Nanobody designs against an actinomycete winged helix-turn-helix regulator

The target was a winged helix-turn-helix transcriptional regulator from Actinomycetes, possibly a single domain of it: MPGSGRRSLLRELSRGELTFGGLKAALPELSDKVLAERLAALVDRGIADRIAHRGYPNRVTYSLTEAGNTLRPLLIELYRTGTRLQELQRGL

The starting nanobody, numbered sequentially along its chain, was: QVQLVESGGGLVQPGGSLRLSCAASRSIGSFIFMGWYRQAPGKERESVASHFDDDRTFYADSVKGRFTISRDNAKNTVYLQMNSLKPEDTAVYYCTTIGYKNGKESWGQGTQVTVSS

Backbone model:
């Protein structure tokens, strides 16, 4: 799969607070499992927040942390570069 | 780290119903994703139903309208209600989860569903 899904997730999260279903609707090319795994990784690394609103667990949203917003340009370029390296390796 | 135990499988006639349960060893409120997958003999494992932490659900086209996923947070259990069962639904059904910490996928050991006259 092209590596655009990770950059797309960061872009969607930078636009504001979103539910998982909202992220899935914005990124339909990602399977539910892949989206969940990538989102969980961002939360675990402190790049995204998981926010439970009034009455956990029924409404949960995600957004970038301050650290995530600061790192976003670097992370997007890192994923873009990683994708290019994989394509070069496959093409060689 | 999280244990998932499926139950409720069995032998049922076409048109019948079964309810599968997936009991989790930890609070299911900490899961981003809980889902049911199935694998028929000689076939690849496929997604059946998914439940997200915003209470949205998704279903494979082959089961839409017949299967319903639900959860009971007090019992740490996810359910799959299967109605209007067909022989094509015969498979081992697996429960899986992804928590928001470390992102590791957990799987149960599966429960057999057999739809046969």
């Amino acid at each position: 799969m092209p590596g655009s899904g990770r950059r797309s997730l960061l872009r969607e999260l930078s636009r504001g607070e979103l539910t998982f279903g909202g992220l899935k609707a914005a990124l339909p090319e990602l399977s539910d499992k892949v989206l969940a795994e990538r989102l969980a990784a961002l939360v675990d690394r402190g790049i995204a927040d998981r926010i439970a609103h009034r009455g956990y667990p029924n409404r949960v949203t995600y957004s970038l942390t301050e650290a995530g917003n600061t790192l976003r340009p670097l992370l997007i370029e890192l994923y873009r570069t990683g994708t290019r390296l994989q394509e070069l390796q496959r093409g060689l | 780290q999280v244990q998932l135990v499926e139950s409720g499988g069995g032998l049922v006639q076409p048109g019948g119903s079964l309810r599968l349960s997936c009991a989790a060893s930890r609070s299911i409120g900490s899961f981003i994703f809980m889902g049911w997958y199935r694998q028929a003999p000689g076939k690849e494992r496929e997604s059946v139903a998914s439940h997200f932490d915003d209470d949205r659900t998704f279903y494979a086209d082959s089961v839409k309208g017949r299967f319903t996923i639900s959860r009971d947070n007090a019992k740490n259990t996810v359910y799959l209600q299967m109605n209007s069962l067909k022989p094509e639904d015969t498979a081992v059904y697996y429960c899986t989860t992804i928590g928001y910490k470390n992102g590791k996928e957990s799987w149960g050991q599966g429960t057999q569903v057999t739809v046969s006259s």

None of these binders was made or tested, and all structures and binding effects are computed predictions.

Round 1. Phe52→Trp and Asp53→Val were made together in the binder's CDR2. Phe52 had rested against target Phe20 and Asp32, while Asp53 had formed a salt bridge with target Arg50, hydrogen-bonded to Tyr62 and touched Val60. With these edits, the modelled complex seemed more loosely bound, and the starting design was kept. The variant had no reliable placement on the target. Tryptophan may have been too bulky, and valine cannot pair with arginine, but the two effects could not be separated.

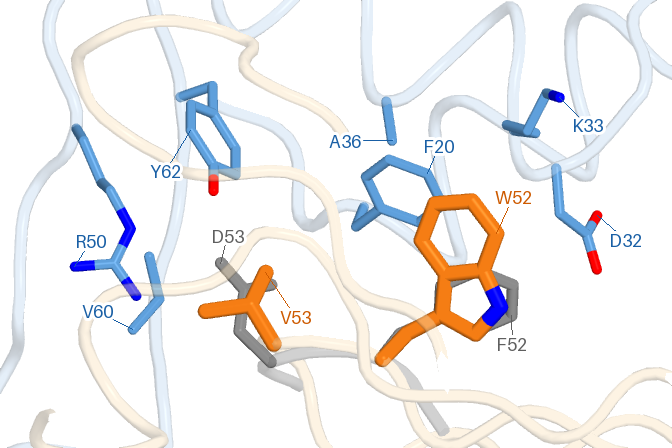
Phe52→Trp and Asp53→Val, overlaid on the earlier pose near target Phe20, Asp32, Arg50 and Tyr62, with old side chains gray, new ones orange and target residues blue. Only one of the repeated predictions is pictured each time, with dashes for its possible hydrogen bonds; the text follows the consensus of the predictions, so the two can differ.

Round 2. Asp53→Glu alone lengthened the binder's acidic contact with target Arg50, Val60 and Tyr62 by one carbon. What it did to predicted binding was weaken it, so it was dropped. The complex could not be modelled with confidence. Since the charge was unchanged, the extra reach or flexibility presumably fitted poorly in this version of the loop.

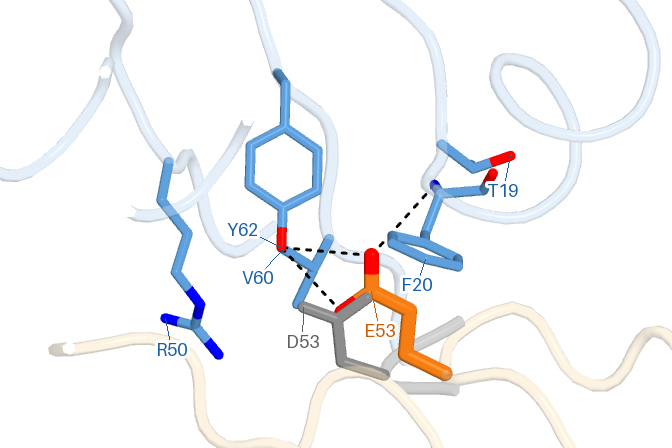
Asp53→Glu beside target Arg50, Val60 and Tyr62.

Round 3. Phe52→Val in CDR2 was paired with Tyr100→Lys in CDR3. Phe52 had lain against target Phe20 and Asp32, and Tyr100 against target Arg50. The predicted effect on binding was strongly favorable, and this became the best design so far. Val52 kept both contacts. Binder Arg56 left target Gly21 to meet Phe20 and Lys24 and form a salt bridge with Asp32, while binder Ile32 lost target Ala40 and Tyr62. The smaller valine may have made room for Arg56. Lys100 still touched Arg50, an unpromising meeting of positive charges, but neither edit was tested alone.

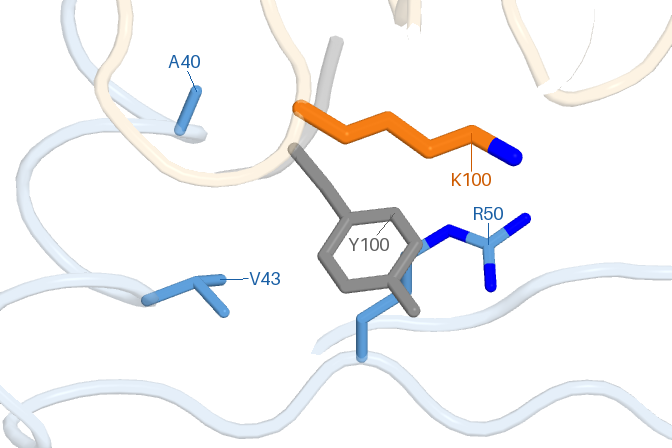
Tyr100→Lys with target Ala40, Val43 and Arg50.

Round 4. Asp53→Leu, Asp54→Glu and Arg56→Thr changed three CDR2 residues. Asp53 had engaged target Arg50, Val60 and Tyr62, Asp54 had touched Val60, and Arg56 had spanned Phe20, Lys24 and Asp32. With all three edits, the predicted complex seemed much more loosely bound, and they were discarded. No dependable binding geometry emerged. Removing the salt bridges to both Arg50 and Asp32 was a likely cause, though no single edit could be blamed.

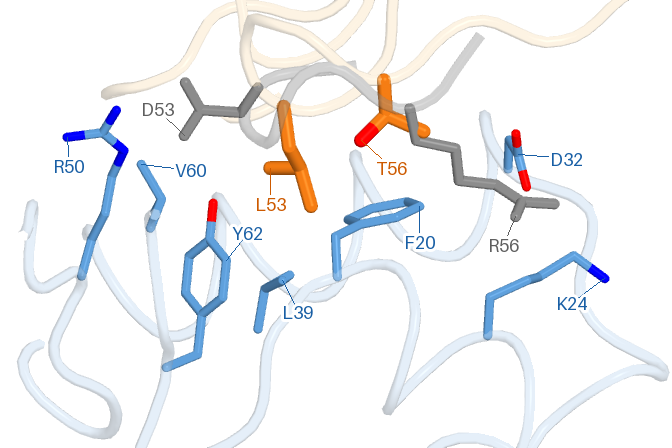
Asp53→Leu and Arg56→Thr, overlaid on the earlier pose near target Phe20, Lys24, Asp32, Arg50 and Tyr62.

Round 5. Gly103→Pro replaced a CDR3 glycine that had only grazed target Glu37 and Ala40. The edit strengthened predicted binding and joined the best design so far. Pro103 lay against Ala40, Ala41 and Asp44 on a target helix. Binder Lys101 gained a salt bridge with Asp44, Asn102 gained a backbone hydrogen bond to it, and Ile32 regained Ala40. Binder Asp53, Thr96 and Lys100 lost their packing against target Val60, Lys33 and Arg50, respectively. Proline probably covered the small alanines while stiffening the loop in a shape that faced Asp44.

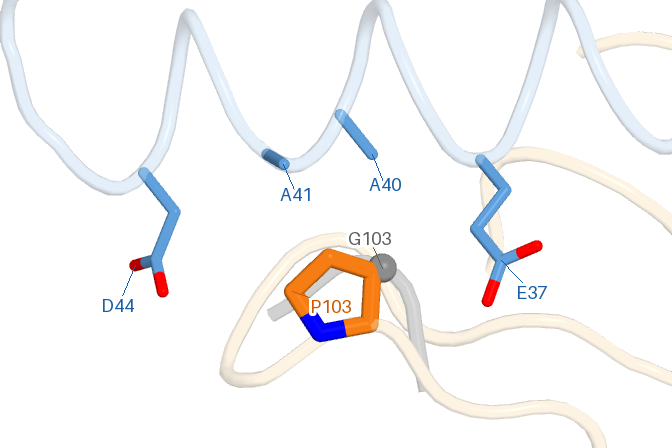
Gly103→Pro against target Glu37, Ala40, Ala41 and Asp44.

Round 6. Val52→Leu and Pro103→Phe enlarged two binder side chains. Val52 had touched target Phe20, and Pro103 had covered target Ala40, Ala41 and Asp44. The computed effect on binding was strongly unfavorable, and neither edit was kept. The variant's position on the target was uncertain. Either larger residue might have crowded the interface, and phenylalanine also gave up proline's restraint on the backbone.

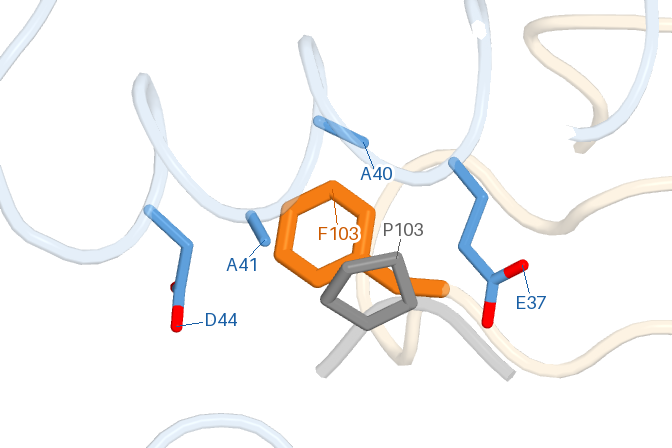
Pro103→Phe beside target Ala40, Ala41 and Asp44.

Round 7. Pro103→Asn put a small polar side chain where the binder's ring had met target Ala40, Ala41 and Asp44. With it, the modelled complex seemed far more loosely bound, so proline stayed. Asn103 still touched both alanines, and binder Lys100 returned to target Arg50, but Lys101, Asn102 and position 103 all lost Asp44. This suggested that proline had been positioning its neighbors, and that an amide suited the nonpolar alanines poorly.

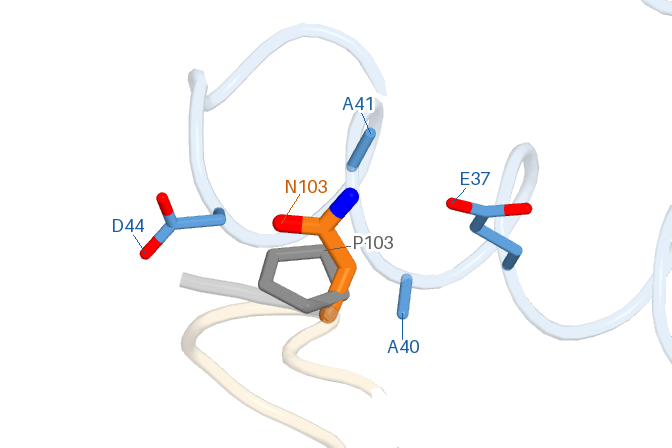
Pro103→Asn with target Ala40, Ala41 and Asp44.

Round 8. Asp55→Asn removed the charge from a CDR2 residue that had only brushed target Asn58. What this did to predicted binding was weaken it, and Asp55 was retained. Asn55 remained just as peripheral, but binder Arg56 shifted to target Gly21, losing Phe20 and its salt bridge with Asp32. New hydrogen bonds from binder Ser50 to target Asp32 and from binder Asp54 to the target's Gly21 backbone apparently did not compensate. Asp55 may have helped organize the loop around Arg56.

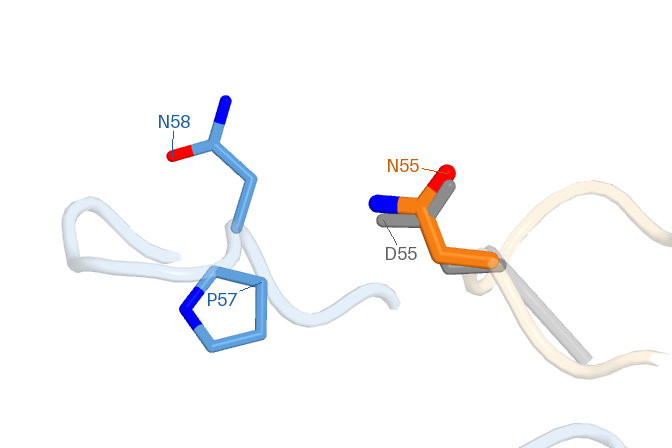
Asp55→Asn near target Pro57 and Asn58.

Round 9. Pro103→Ala left a methyl group in place of the binder's ring over target Ala40, Ala41 and Asp44. Its predicted effect on binding was unfavorable, and it was not adopted. Ala103 touched target Glu37 and both alanines, but the bonds from binder Lys101 and Asn102 to Asp44 vanished again. The penalty was smaller than with asparagine, consistent with a site that preferred a small nonpolar residue but also benefited from proline's rigidity.

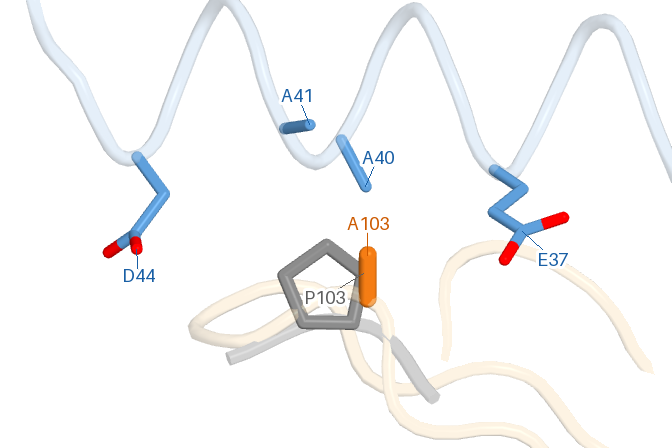
Pro103→Ala with target Glu37, Ala40, Ala41 and Asp44.

Round 10. Phe33→Glu changed a CDR1 aromatic ring that had lain across target Asp32, Lys33 and Ala36. With this edit, the predicted complex seemed much more loosely bound, and Phe33 stayed. No trustworthy pose was found. Although glutamate could in principle have paired with Lys33, it probably sacrificed broad nonpolar contact while bringing a negative charge close to Asp32.

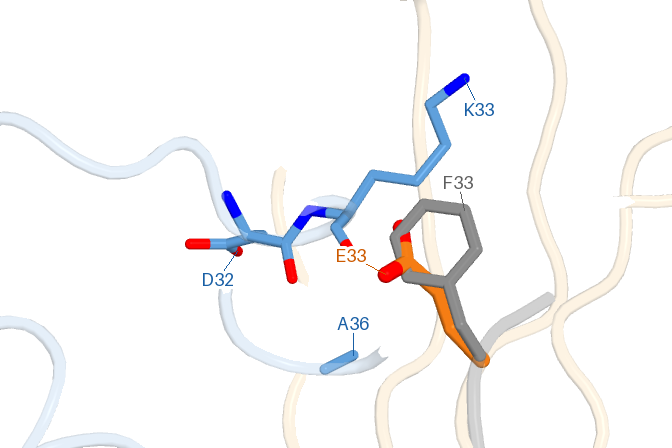
Phe33→Glu, overlaid on the earlier pose beside target Asp32, Lys33 and Ala36.

Round 11. Pro103→Met placed a long, flexible side chain at the binder's contact with target Ala40, Ala41 and Asp44. It weakened predicted binding sharply and was set aside. The model gave no clear arrangement of the two proteins. Hydrophobicity alone was evidently insufficient, and methionine may have been too large for the site as well as unable to hold the loop's shape.

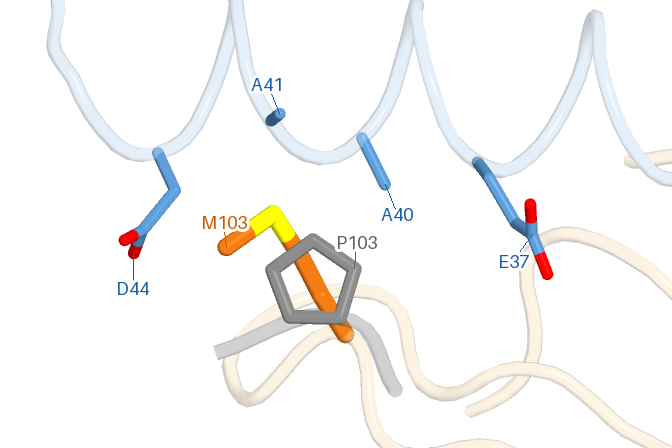
Pro103→Met near target Ala40, Ala41 and Asp44.

Round 12. Lys101→Pro replaced the CDR3 lysine that had formed a salt bridge with target Asp44. The computed effect on binding was strongly unfavorable, so lysine was kept. Pro101 made no consistent target contact, and binder Asn102 lost its backbone hydrogen bond to Asp44. Binder Tyr37 and Arg56 also lost target Lys33 and Phe20, respectively. Binder Ile32 gained target Phe20 and Leu39, and Asp53 regained Val60. Proline here probably bent the loop away from Asp44 as well as removing the charge.

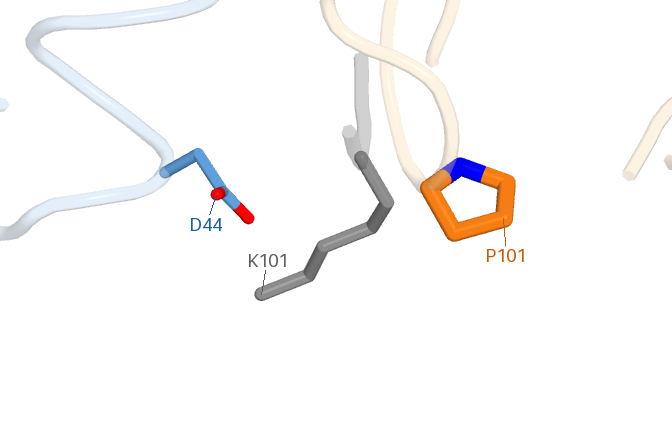
Lys101→Pro beside target Asp44.

Round 13. Val52→Leu, Asp54→Gly and Phe58→Leu were combined in CDR2. Val52 had touched target Phe20, Asp54 had contacted Phe20 and Val60 and hydrogen-bonded to the Phe20 backbone, and Phe58 had skimmed target Asp32. With these edits, the modelled complex seemed far more loosely bound, and the best design so far stood. The pose was unresolved. Glycine may have loosened the loop, and Leu52 had now appeared in two poor variants, though never alone.

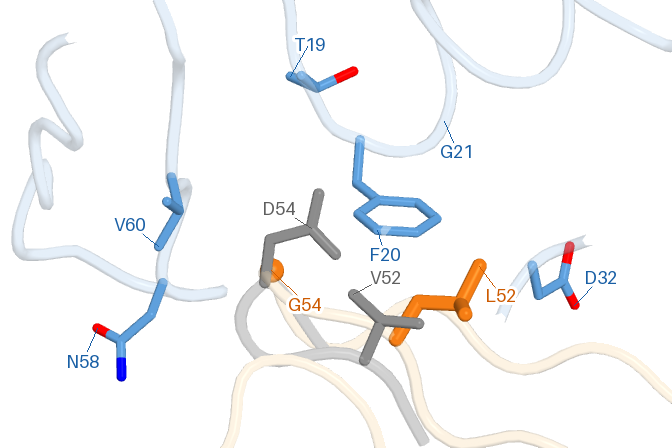
Val52→Leu and Asp54→Gly near target Phe20, Gly21, Asp32 and Val60.

Round 14. Val52→Gly, Asp53→Glu and Pro103→Gly altered both CDR2 and CDR3. The old residues had contacted target Phe20, Arg50 and the Ala40, Ala41 and Asp44 patch, respectively. Together the edits greatly weakened predicted binding, and none was kept. The binder could not be placed reliably. Two glycines plausibly cost both packing and loop stiffness, leaving the contribution of Glu53 unclear.

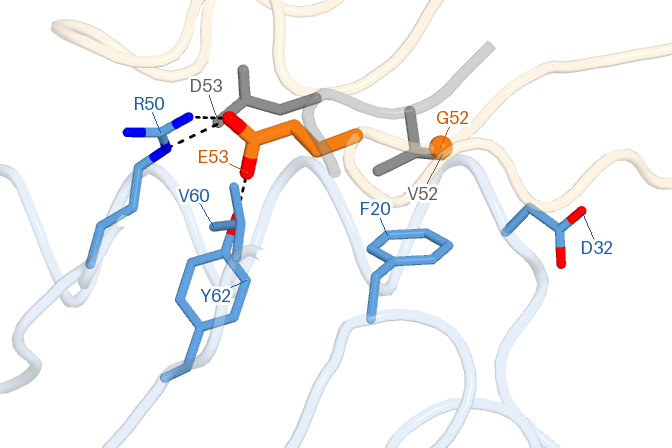
Val52→Gly and Asp53→Glu near target Phe20, Arg50, Val60 and Tyr62.

Round 15. Ile98→Pro and Asn102→Asp were made in CDR3. Ile98 had rested on target Lys33 and Glu37, and Asn102 had made a backbone hydrogen bond to target Asp44. Their predicted effect on binding was strongly unfavorable, and both were dropped. No convincing complex was obtained. Proline may have distorted the base of the loop, or the new aspartate may have been repelled by Asp44.

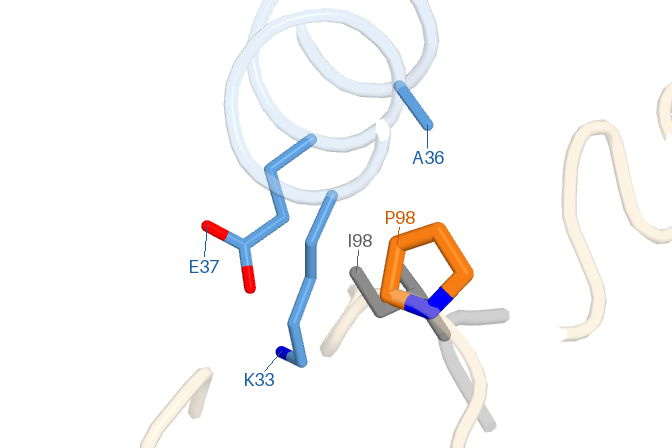
Ile98→Pro beside target Lys33, Ala36 and Glu37.

Round 16. Asp53→Glu, Asp54→Glu and Glu105→Asp changed the lengths of three acidic binder residues. Asp53 had paired with target Arg50, Asp54 had engaged Phe20 and Val60, and Glu105 had paired with Lys33. With these edits, the predicted complex seemed more tightly bound, and all three were carried forward. Glu53 kept the salt bridge, touched Val60 and hydrogen-bonded to Tyr62, while Glu54 only grazed target Asn58. Asp105 kept its salt bridge and also packed against Lys33, as did binder Trp107. The added contacts may explain the gain, but no edit could be credited alone. Glu53 had fared poorly in rounds 2 and 14, so its fit probably depended on the surrounding residues.

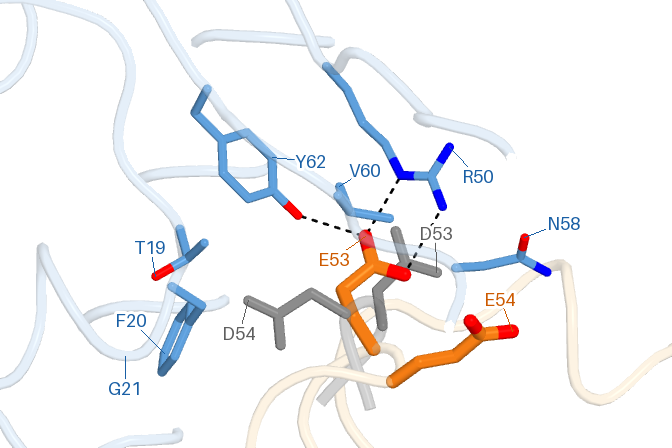
Asp53→Glu and Asp54→Glu among target Phe20, Arg50, Asn58, Val60 and Tyr62.

The round 16 design was the best overall, with a confidently modelled interface and far better predicted binding than the start. It carried Phe52→Val, Asp53→Glu, Asp54→Glu, Tyr100→Lys, Gly103→Pro and Glu105→Asp: QVQLVESGGGLVQPGGSLRLSCAASRSIGSFIFMGWYRQAPGKERESVASHVEEDRTFYADSVKGRFTISRDNAKNTVYLQMNSLKPEDTAVYYCTTIGKKNPKDSWGQGTQVTVSS

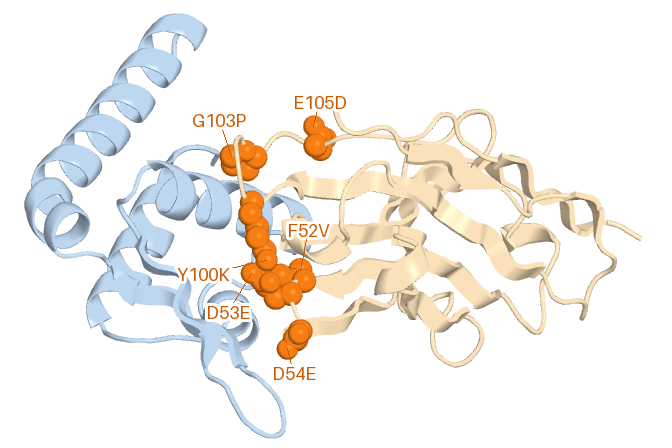
The whole final complex, with the target pale blue, the binder pale orange and side chains that differ from the start as orange spheres.

Along the target helix from Asp32 to Asp44, the predictions favored nonpolar cover with matching charges nearby. Binder Ile32 covered target Ala36 and Ala40, and an aromatic Phe33 covered Asp32, Lys33 and Ala36. Target Lys33 was further surrounded by binder Tyr37, Thr96, Ile98, Trp107 and an acid at 105. A compact, rigid proline at 103 suited target Ala40 and Ala41 and appeared to direct the binder's Asn102 backbone toward Asp44. Lysine was preferred to proline at 101, although its salt bridge was not evident in the final model.

In CDR2, the predictions favored valine at 52 against target Phe20, an acid at 53 facing Arg50 and Tyr62, and arginine at 56 paired with Asp32. Aspartate was preferred at 55, and in the final model it hydrogen-bonded to the target backbone at Phe20 and Gly21. Binder Lys100 remained close to the like charge of target Arg50, with no evidence that this helped.

The predictions argued against an acid at binder position 33, proline at 101, asparagine at 55 and every tested replacement of Pro103. Less certainly, because these edits came in groups, they discouraged larger residues or glycine at 52, proline at 98, an acid at 102 and removal of the charges at 53 and 56.